# Designing a minibinder for a glycosyl transferase domain

The starting design is a 64-residue minibinder with three helices. It sits mainly against a helix near the C-terminus of its target, a glycosyl transferase family 28 C-terminal domain-containing protein from a Candidatus Pacearchaeota archaeon. All structures and binding outcomes here are computer predictions, not measurements.

Target: MIFVTVGTHPEQFDRLIKRIDEIAPEINEKIIIQRGFTNYIPKNCESFDFSPSLDKYYREARIVITQSATSLIEFILRYKKPVITVPRQKRFNEHINDHQVEFALFMEEKTGVKAILDVKELTAELLMNYKKIALVKKDNLKKLQNYFIRLFKILGNNRK

Starting binder: MSEANPNADIDKLSPEEAEEQFRKLVYDHFRFLYTEEEIEKMYEKEFKGYSYEEIKKILKKFFQ

A model of the two together, with the target as the first chain:
């Protein structure tokens, strides 16, 4: 099973859901999408808006496609399965800023997770064949900590 | 103002509500890396000194 989640951010992320829906007929595997607040309902995939827990979907998934937020860290550490991350972008009105883009690129560099900024790169071939499992090494724990400490200082306007 | 709107304006949060949301945001970023005790120590060291205005700016970047 392929599991896709856009998280629970209030902004629309139909760009991701529509792309998965578009390629779904080429994939002979069940696809389940958590839409969150996104209004678009896929035609070729099962979907739901919210669940009390995503654990059963993560456990059943062969591969996960997820937004580039804290759920990515949870998935990498707890489930150790293939994951592709697709960051929300300001230019598409998916987030108020590009912090998910910065985080996705940081995670790709530090863990080897596949980050995709342009959803045209999400192809049926990629989803059927991608098997890399991202790793959080001991040295990367400090880098993740420092990344978020610095991020919050910047966001809190610590530039005087 | 609507209490039922999950996207309520961050500027309408009280200082206590804003700090509670900020603490949750920090814990959500670290809960899979560290124990709750370790996060609490890091919060006291790195994050407790943020002002109400700084917290609102951060929350707006994540939730608005």
């Amino acid at each position: 099973m392929i599991f896709v989640t856009v998280g629970t951010h209030p902004e629309q992320f139909d760009r991701l859901i529509k792309r998965i829906d578009e390629i779904a007929p080429e994939i002979n595997e069940k696809i389940i999408i958590q839409r969150g607040f996104t209004n678009y309902i896929p035609k070729n995939c099962e979907s739901f808006d919210f669940s009390p827990s995503l654990d059963k979907y993560y456990r059943e998934a062969r591969i996960v496609i997820t937004q580039s937020a804290t759920s990515l860290i949870e998935f990498i550490l707890r489930y150790k399965k293939p994951v592709i991350t697709v960051p929300r972008q300001k230019r598409f009105n998916e987030h108020i800023n590009d912090h998910q883009v910065e985080f996705a690129l940081f995670m790709e560099e530090k863990t080897g997770v596949k980050a995709i900024l342009d959803v045209k790169e999400l192809t049926a071939e990629l989803l059927m064949n991608y098997k890399k499992i991202a790793l959080v090494k001991k040295d990367n724990l400090k880098k993740l900590q420092n990344y978020f400490i610095r991020l919050f200082k910047i966001l809190g306007n610590n530039r005087k | 103002m609507s209490e039922a709107n999950p996207n309520a304006d961050i500027d309408k949060l009280s200082p206590e509500e804003a700090e509670e949301q900020f603490r949750k945001l920090v814990y959500d970023h670290f809960r899979f890396l560290y124990t709750e005790e370790e996060i609490e120590k890091m919060y006291e060291k790195e994050f407790k000194g943020y002002s109400y205005e700084e917290i609102k700016k951060i929350l707006k970047k994540f939730f608005q």

The binder's L25, V26, H29, F47, Y50, I58 and F62 surround the target's F152. Its F30, Y34 and M42 meet the target's Q145, while its K61 reaches the target's I96 and N97. Each trial mutates the baseline, the best binder so far.

## Trial 1

Would D28K + Y34I + E54L make the binder better?

Prediction: Probably not; it looks unchanged. In the loop after helix 1, isoleucine keeps tyrosine's contact with the target's Q145 but cannot make its hydrogen bond. Position 28 still grazes the target's T70, and 54 still lies against its G156. The hydrogen bond may be dispensable, or other changes may offset its loss. The baseline stays.

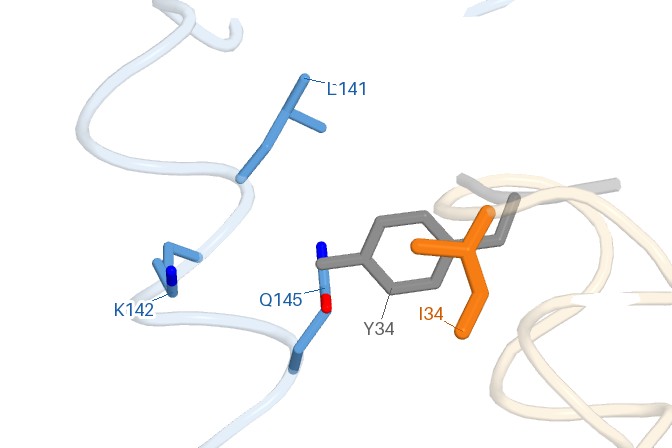
Y34I near the target's L141, K142 and Q145, with the old side chain gray, the new one orange and target residues blue. Only one of the repeated predictions is pictured each time, with dashes for its possible hydrogen bonds; the discussion ignores those that don't recur across predictions.

## Trial 2

Does N7M + L25I + F30L raise binding?

Prediction: It doesn't; it lowers it sharply, and the model cannot place the binder reliably. In the baseline, helix 1 sets L25 against the target's F152 and F30 against its Q145 and F148, while loop residue N7 only brushes its P10. Reshaping the helix's hydrophobic face may spoil the fit, but no mutation is isolated. All are dropped.

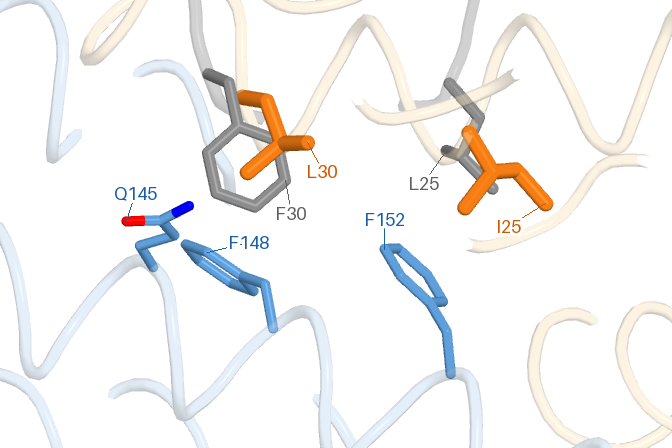
F30L and L25I with the target's Q145, F148 and F152.

## Trial 3

Does the binder bind the target better with M42L?

Prediction: Yes, better. Both side chains rest against the target's Q145 from helix 2, and the binder's L33 loses touch with the target's I73, so contacts do not explain the gain. Leucine, being less flexible, may hold this spot more steadily. M42L joins the baseline.

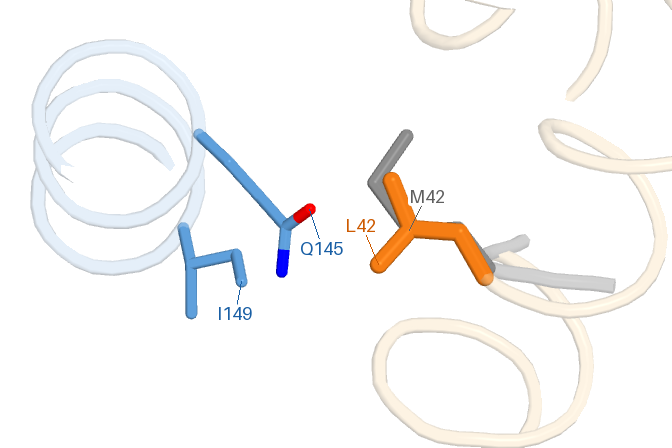
M42L beside the target's Q145 and I149.

## Trial 4

Up, down or flat: binding after K57R + F62Y?

Prediction: Up, by a lot. In helix 3, K57 simply touches the target's G156; arginine hydrogen-bonds to that residue's backbone and reaches N158. Y62 trades contact with the target's F152 for H99, keeps L155, and bonds through its own backbone to the target's H9 and H95.

The binder shifts, bringing its F22 onto the target's F152 and its F32 onto L77. The broader fit may explain the gain, though neither mutation can take sole credit. Both are kept.

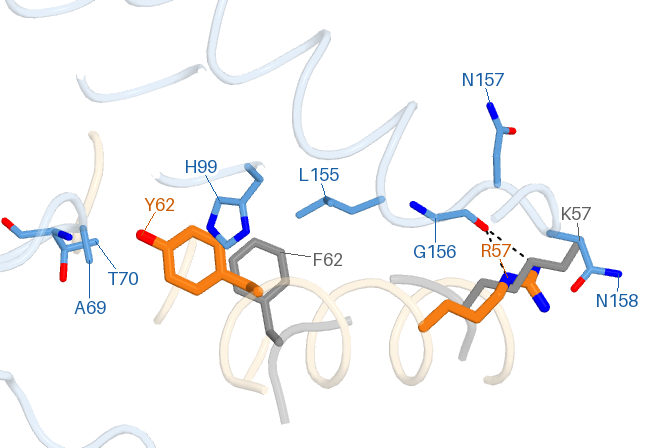
F62Y and K57R among the target's A69, T70, H99 and L155 to N158.

## Trial 5

With K48G + I58T + K61R, would you call the result a stronger or weaker binder?

Prediction: Weaker. In helix 3, I58 nestles against the target's F152, L155 and G156. Threonine hydrogen-bonds to G156's backbone but offers this hydrophobic patch less carbon, a possible cost. R61 gives up lysine's contact with the target's I96 and exchanges a bond to R159's backbone for one to L155's. Loop position 48 has no lasting contact either way. The baseline stands.

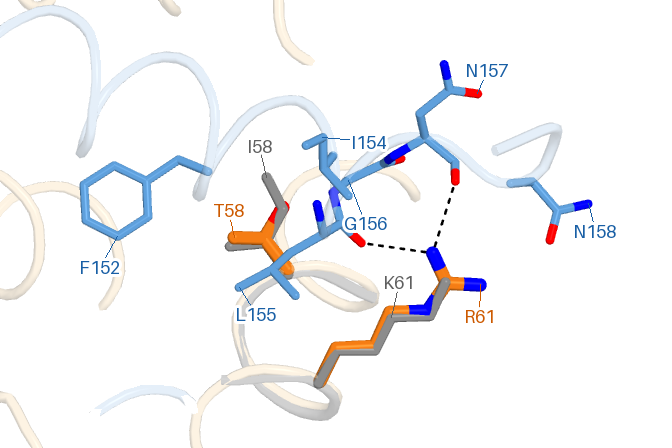
K61R and I58T near the target's F152 and I154 to N158, with the old binder overlaid on the new pose.

## Trial 6

In your opinion, does D28Q + I58T push affinity up or down?

Prediction: Down, steeply. In helix 1, Q28 touches the target's T70 more lightly than aspartate does. T58 again puts a polar group beside the target's F152 and L155 and bonds to G156's backbone. Its presence in both setbacks suggests that this bond is a poor substitute for isoleucine's bulk. Neither mutation is kept.

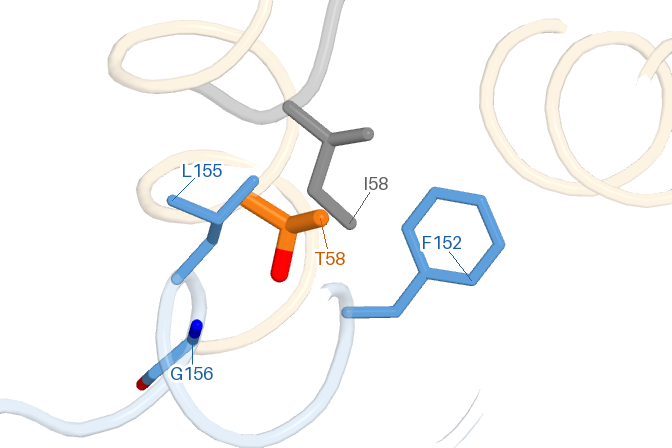
I58T beside the target's F152, L155 and G156.

## Trial 7

Would F30M + Y50P improve the binder?

Prediction: Probably not; it looks far worse, with no dependable binding arrangement. Methionine replaces the ring lying against the target's Q145 and F148. Proline removes the tyrosine that hydrogen-bonds to the backbone of the target's K153, and may distort the loop before helix 3. Either could be responsible. The baseline is unchanged.

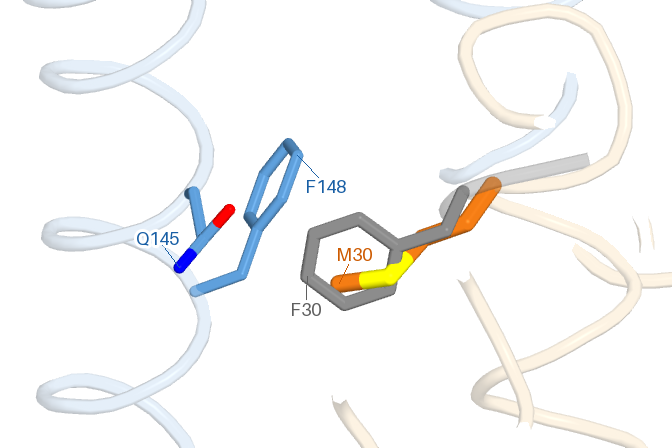
F30M near the target's Q145 and F148, with the variant overlaid on the earlier design's pose.

## Trial 8

Say whether N5D + D28Q + K61R raises binding.

Prediction: It does. R61 retains contact with the target's I96, bonds to the backbones of its L155 and N157, and adds a bond from its own backbone to the target's H99. Arginine's broad, donor-rich tip suits exposed backbone carbonyls. Q28 stays against the target's T70, and loop position 5 remains without a steady partner.

All three mutations enter the baseline, with credit unresolved. Since D28Q and K61R each accompanied I58T earlier, suspicion of that threonine grows.

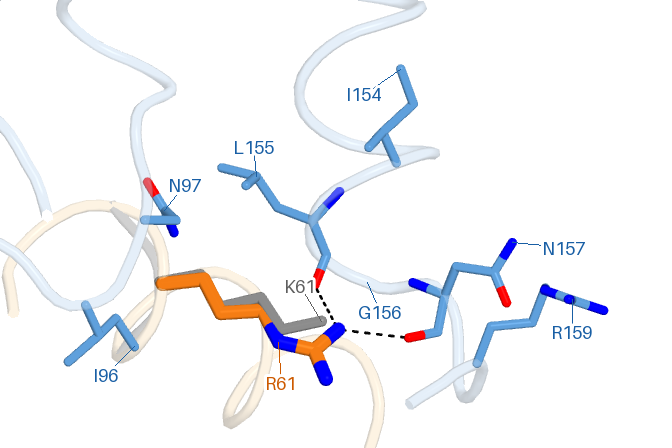
K61R among the target's I96, N97, I154 to N157 and R159.

## Trial 9

Does the binder hold the target better with F30L?

Prediction: No, much worse. Phenylalanine spans the target's Q145 and F148, whereas leucine reaches only F148. With this mutation isolated, the inference is firmer: hydrophobicity alone seems insufficient without the ring's size and flat shape. F30 stays.

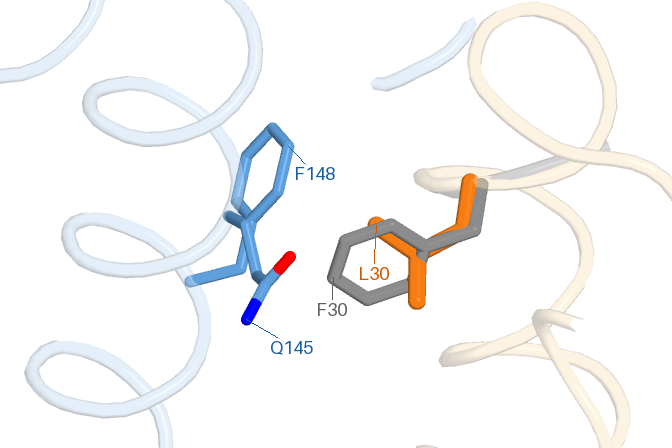
F30L beside the target's Q145 and F148.

## Trial 10

After F22Y + Y50L + I58F, is binding up, down or flat?

Prediction: Far down. Y22 keeps helix 1's contact with the target's F152. L50 loses both tyrosine's contact with the target's K153 and its hydrogen bond. F58 still meets the target's F152 and L155, but no longer G156. The lost loop anchor or an awkwardly large ring could be the cause. None is carried forward.

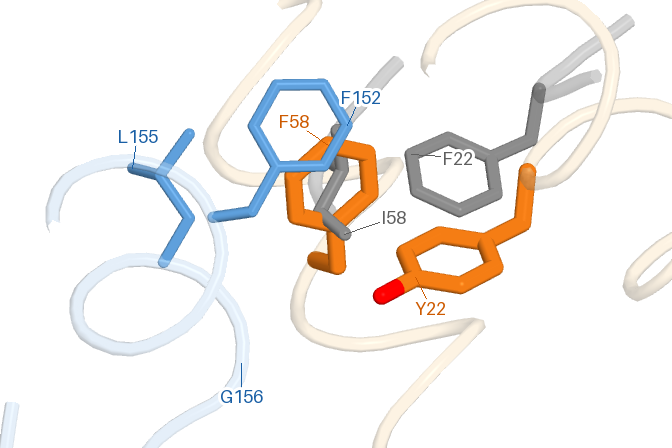
I58F and F22Y with the target's F152, L155 and G156.

## Trial 11

Would F32Y + L33I + K60E give a stronger or weaker binder?

Prediction: Neither; it is comparable to before. On helix 1, Y32 keeps phenylalanine's contacts with the target's E74, L77 and R78, adding hydrogen bonds to the charged pair. I33 meets the target's L77 and L144 as leucine does, and position 60 still only skims its I96. The new bonds may merely replace bonds to water. The baseline holds.

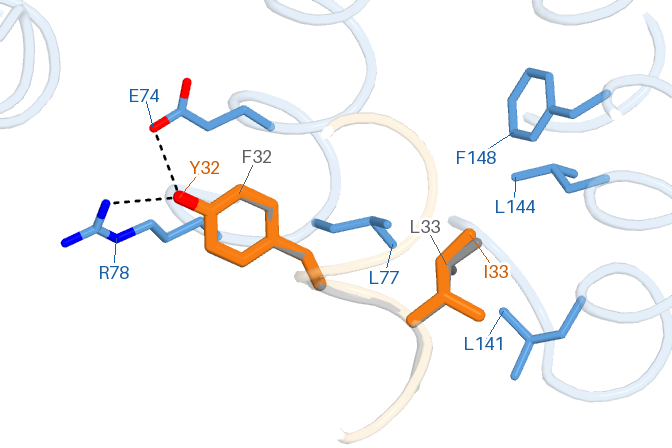
F32Y and L33I among the target's E74, L77, R78, L141, L144 and F148.

## Trial 12

Which way do you think F63H moves affinity?

Prediction: Down, by a wide margin. At the end of helix 3, F63 rests against the target's H9. Histidine makes only glancing contact with the target's H9, E11 and H95, and the binder's P6 leaves the target's T8 and H9. A smaller, more polar ring seems less able to secure this edge. F63 remains.

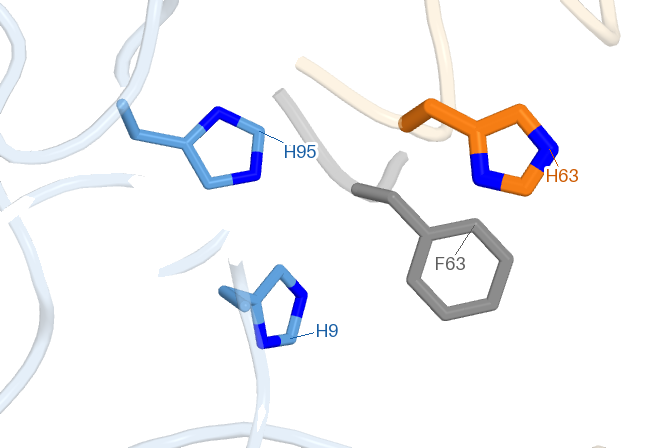
F63H near the target's H9 and H95.

## Trial 13

Would E3P make for a better binder?

Prediction: Probably not; it looks worse. The binder's E3 lies near the target's E74, also negative, and proline makes no regular contact. Removing that repulsion might be expected to help, so local contacts do not explain the result. Proline may constrain the N-terminal loop unfavorably. E3 is retained.

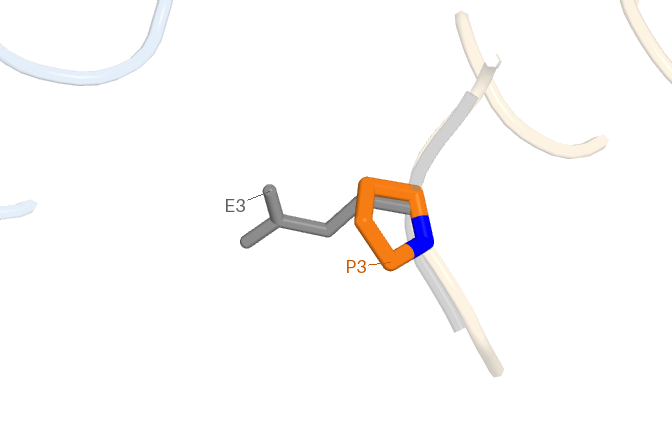
E3P, with no target residue near enough to be drawn.

## Trial 14

Does F30Y + R31I + R61P increase binding?

Prediction: It doesn't; it lowers it greatly. Y30 keeps the ring's contacts and adds a hydrogen bond to the backbone of the target's Q145. However, I31 forfeits a salt bridge to the target's E74. P61 loses arginine's bonds to the target's N97, H99, L155 and N157, gains a backbone bond to its H9, and may bend helix 3. These losses could mask any effect of tyrosine. The set is discarded.

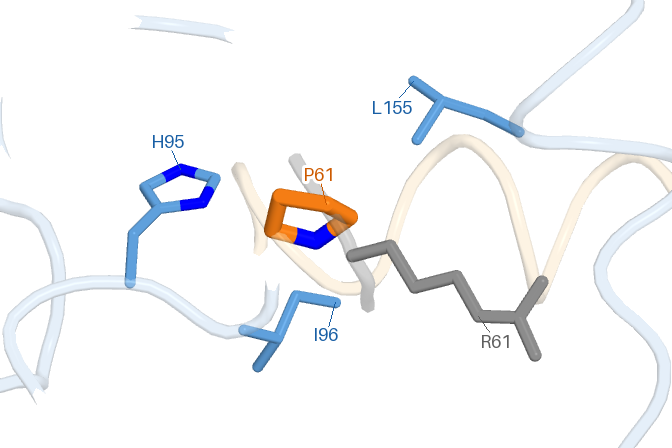
R61P near the target's H95, I96 and L155, with the old binder overlaid on the new pose.

## Trial 15

Does the binder bind better with Y34R + R61D + Q64T?

Prediction: No, far worse. R34 preserves a hydrogen bond to the target's Q145 but lacks the ring's snug contact. D61 still touches the target's I96 and L155, yet loses arginine's hydrogen bonds; a short acid is ill suited to backbone carbonyls. At the C-terminus, T64 loses the backbone pairing with the target's I96. Any of these could contribute. The baseline stays.

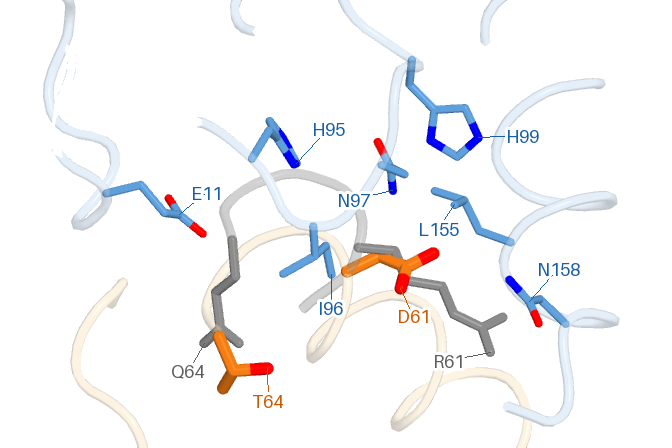
R61D and Q64T among the target's E11, H95 to N97, H99, L155 and N158.

## Trial 16

Up, down or flat: binding with Q28R + L42G?

Prediction: Down, heavily. R28 contacts the target's T70 as glutamine does. G42 has no side chain to meet the target's Q145 and may destabilize helix 2, making it the likelier cause, though it is not tested alone. Neither is adopted.

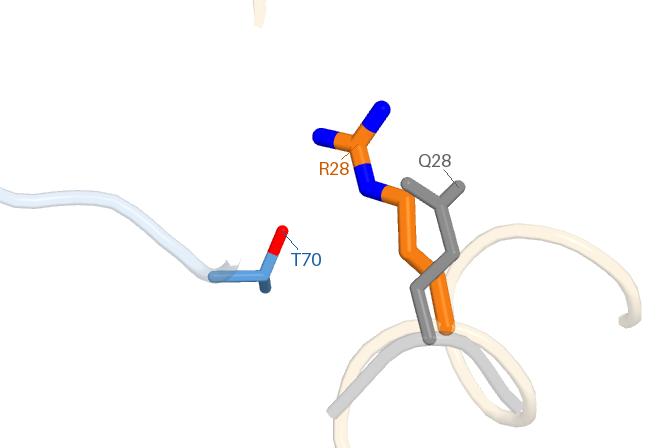
Q28R beside the target's T70.

## The final design

The best design comes from trial 8 and carries N5D + D28Q + M42L + K57R + K61R + F62Y. It is predicted to bind far better than the start, and its interface is modelled with confidence.

Final binder: MSEADPNADIDKLSPEEAEEQFRKLVYQHFRFLYTEEEIEKLYEKEFKGYSYEEIKRILKRYFQ

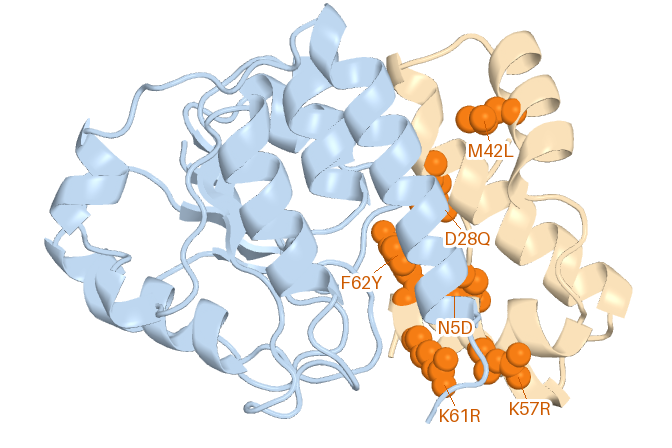
The whole final complex, with the target pale blue, the binder pale orange and side chains that differ from the start as orange spheres.

## What this target wants

The predictions favor a hydrophobic face around the target's F148, F152 and L155, formed chiefly by the binder's F22, L25, V26, H29, F30, F47 and I58. They favor phenylalanine at binder positions 30 and 63, and leucine over methionine at 42, each supported by a single mutation.

Evidence from combined mutations favors isoleucine at 58 and tyrosines at 50 and 62. It also favors arginines at 57 and 61, long hydrogen-bond donors that reach the backbone at the end of the target's helix. Binder positions 32 to 34 appear more tolerant.

The predictions argue against leucine at 30, histidine at 63 and proline at 3. Less certainly, they discourage threonine or phenylalanine at 58, glycine at 42, replacing Y50, and proline or aspartate at 61. An added hydrogen bond does not by itself improve predicted binding, so preserve the close hydrophobic fit first.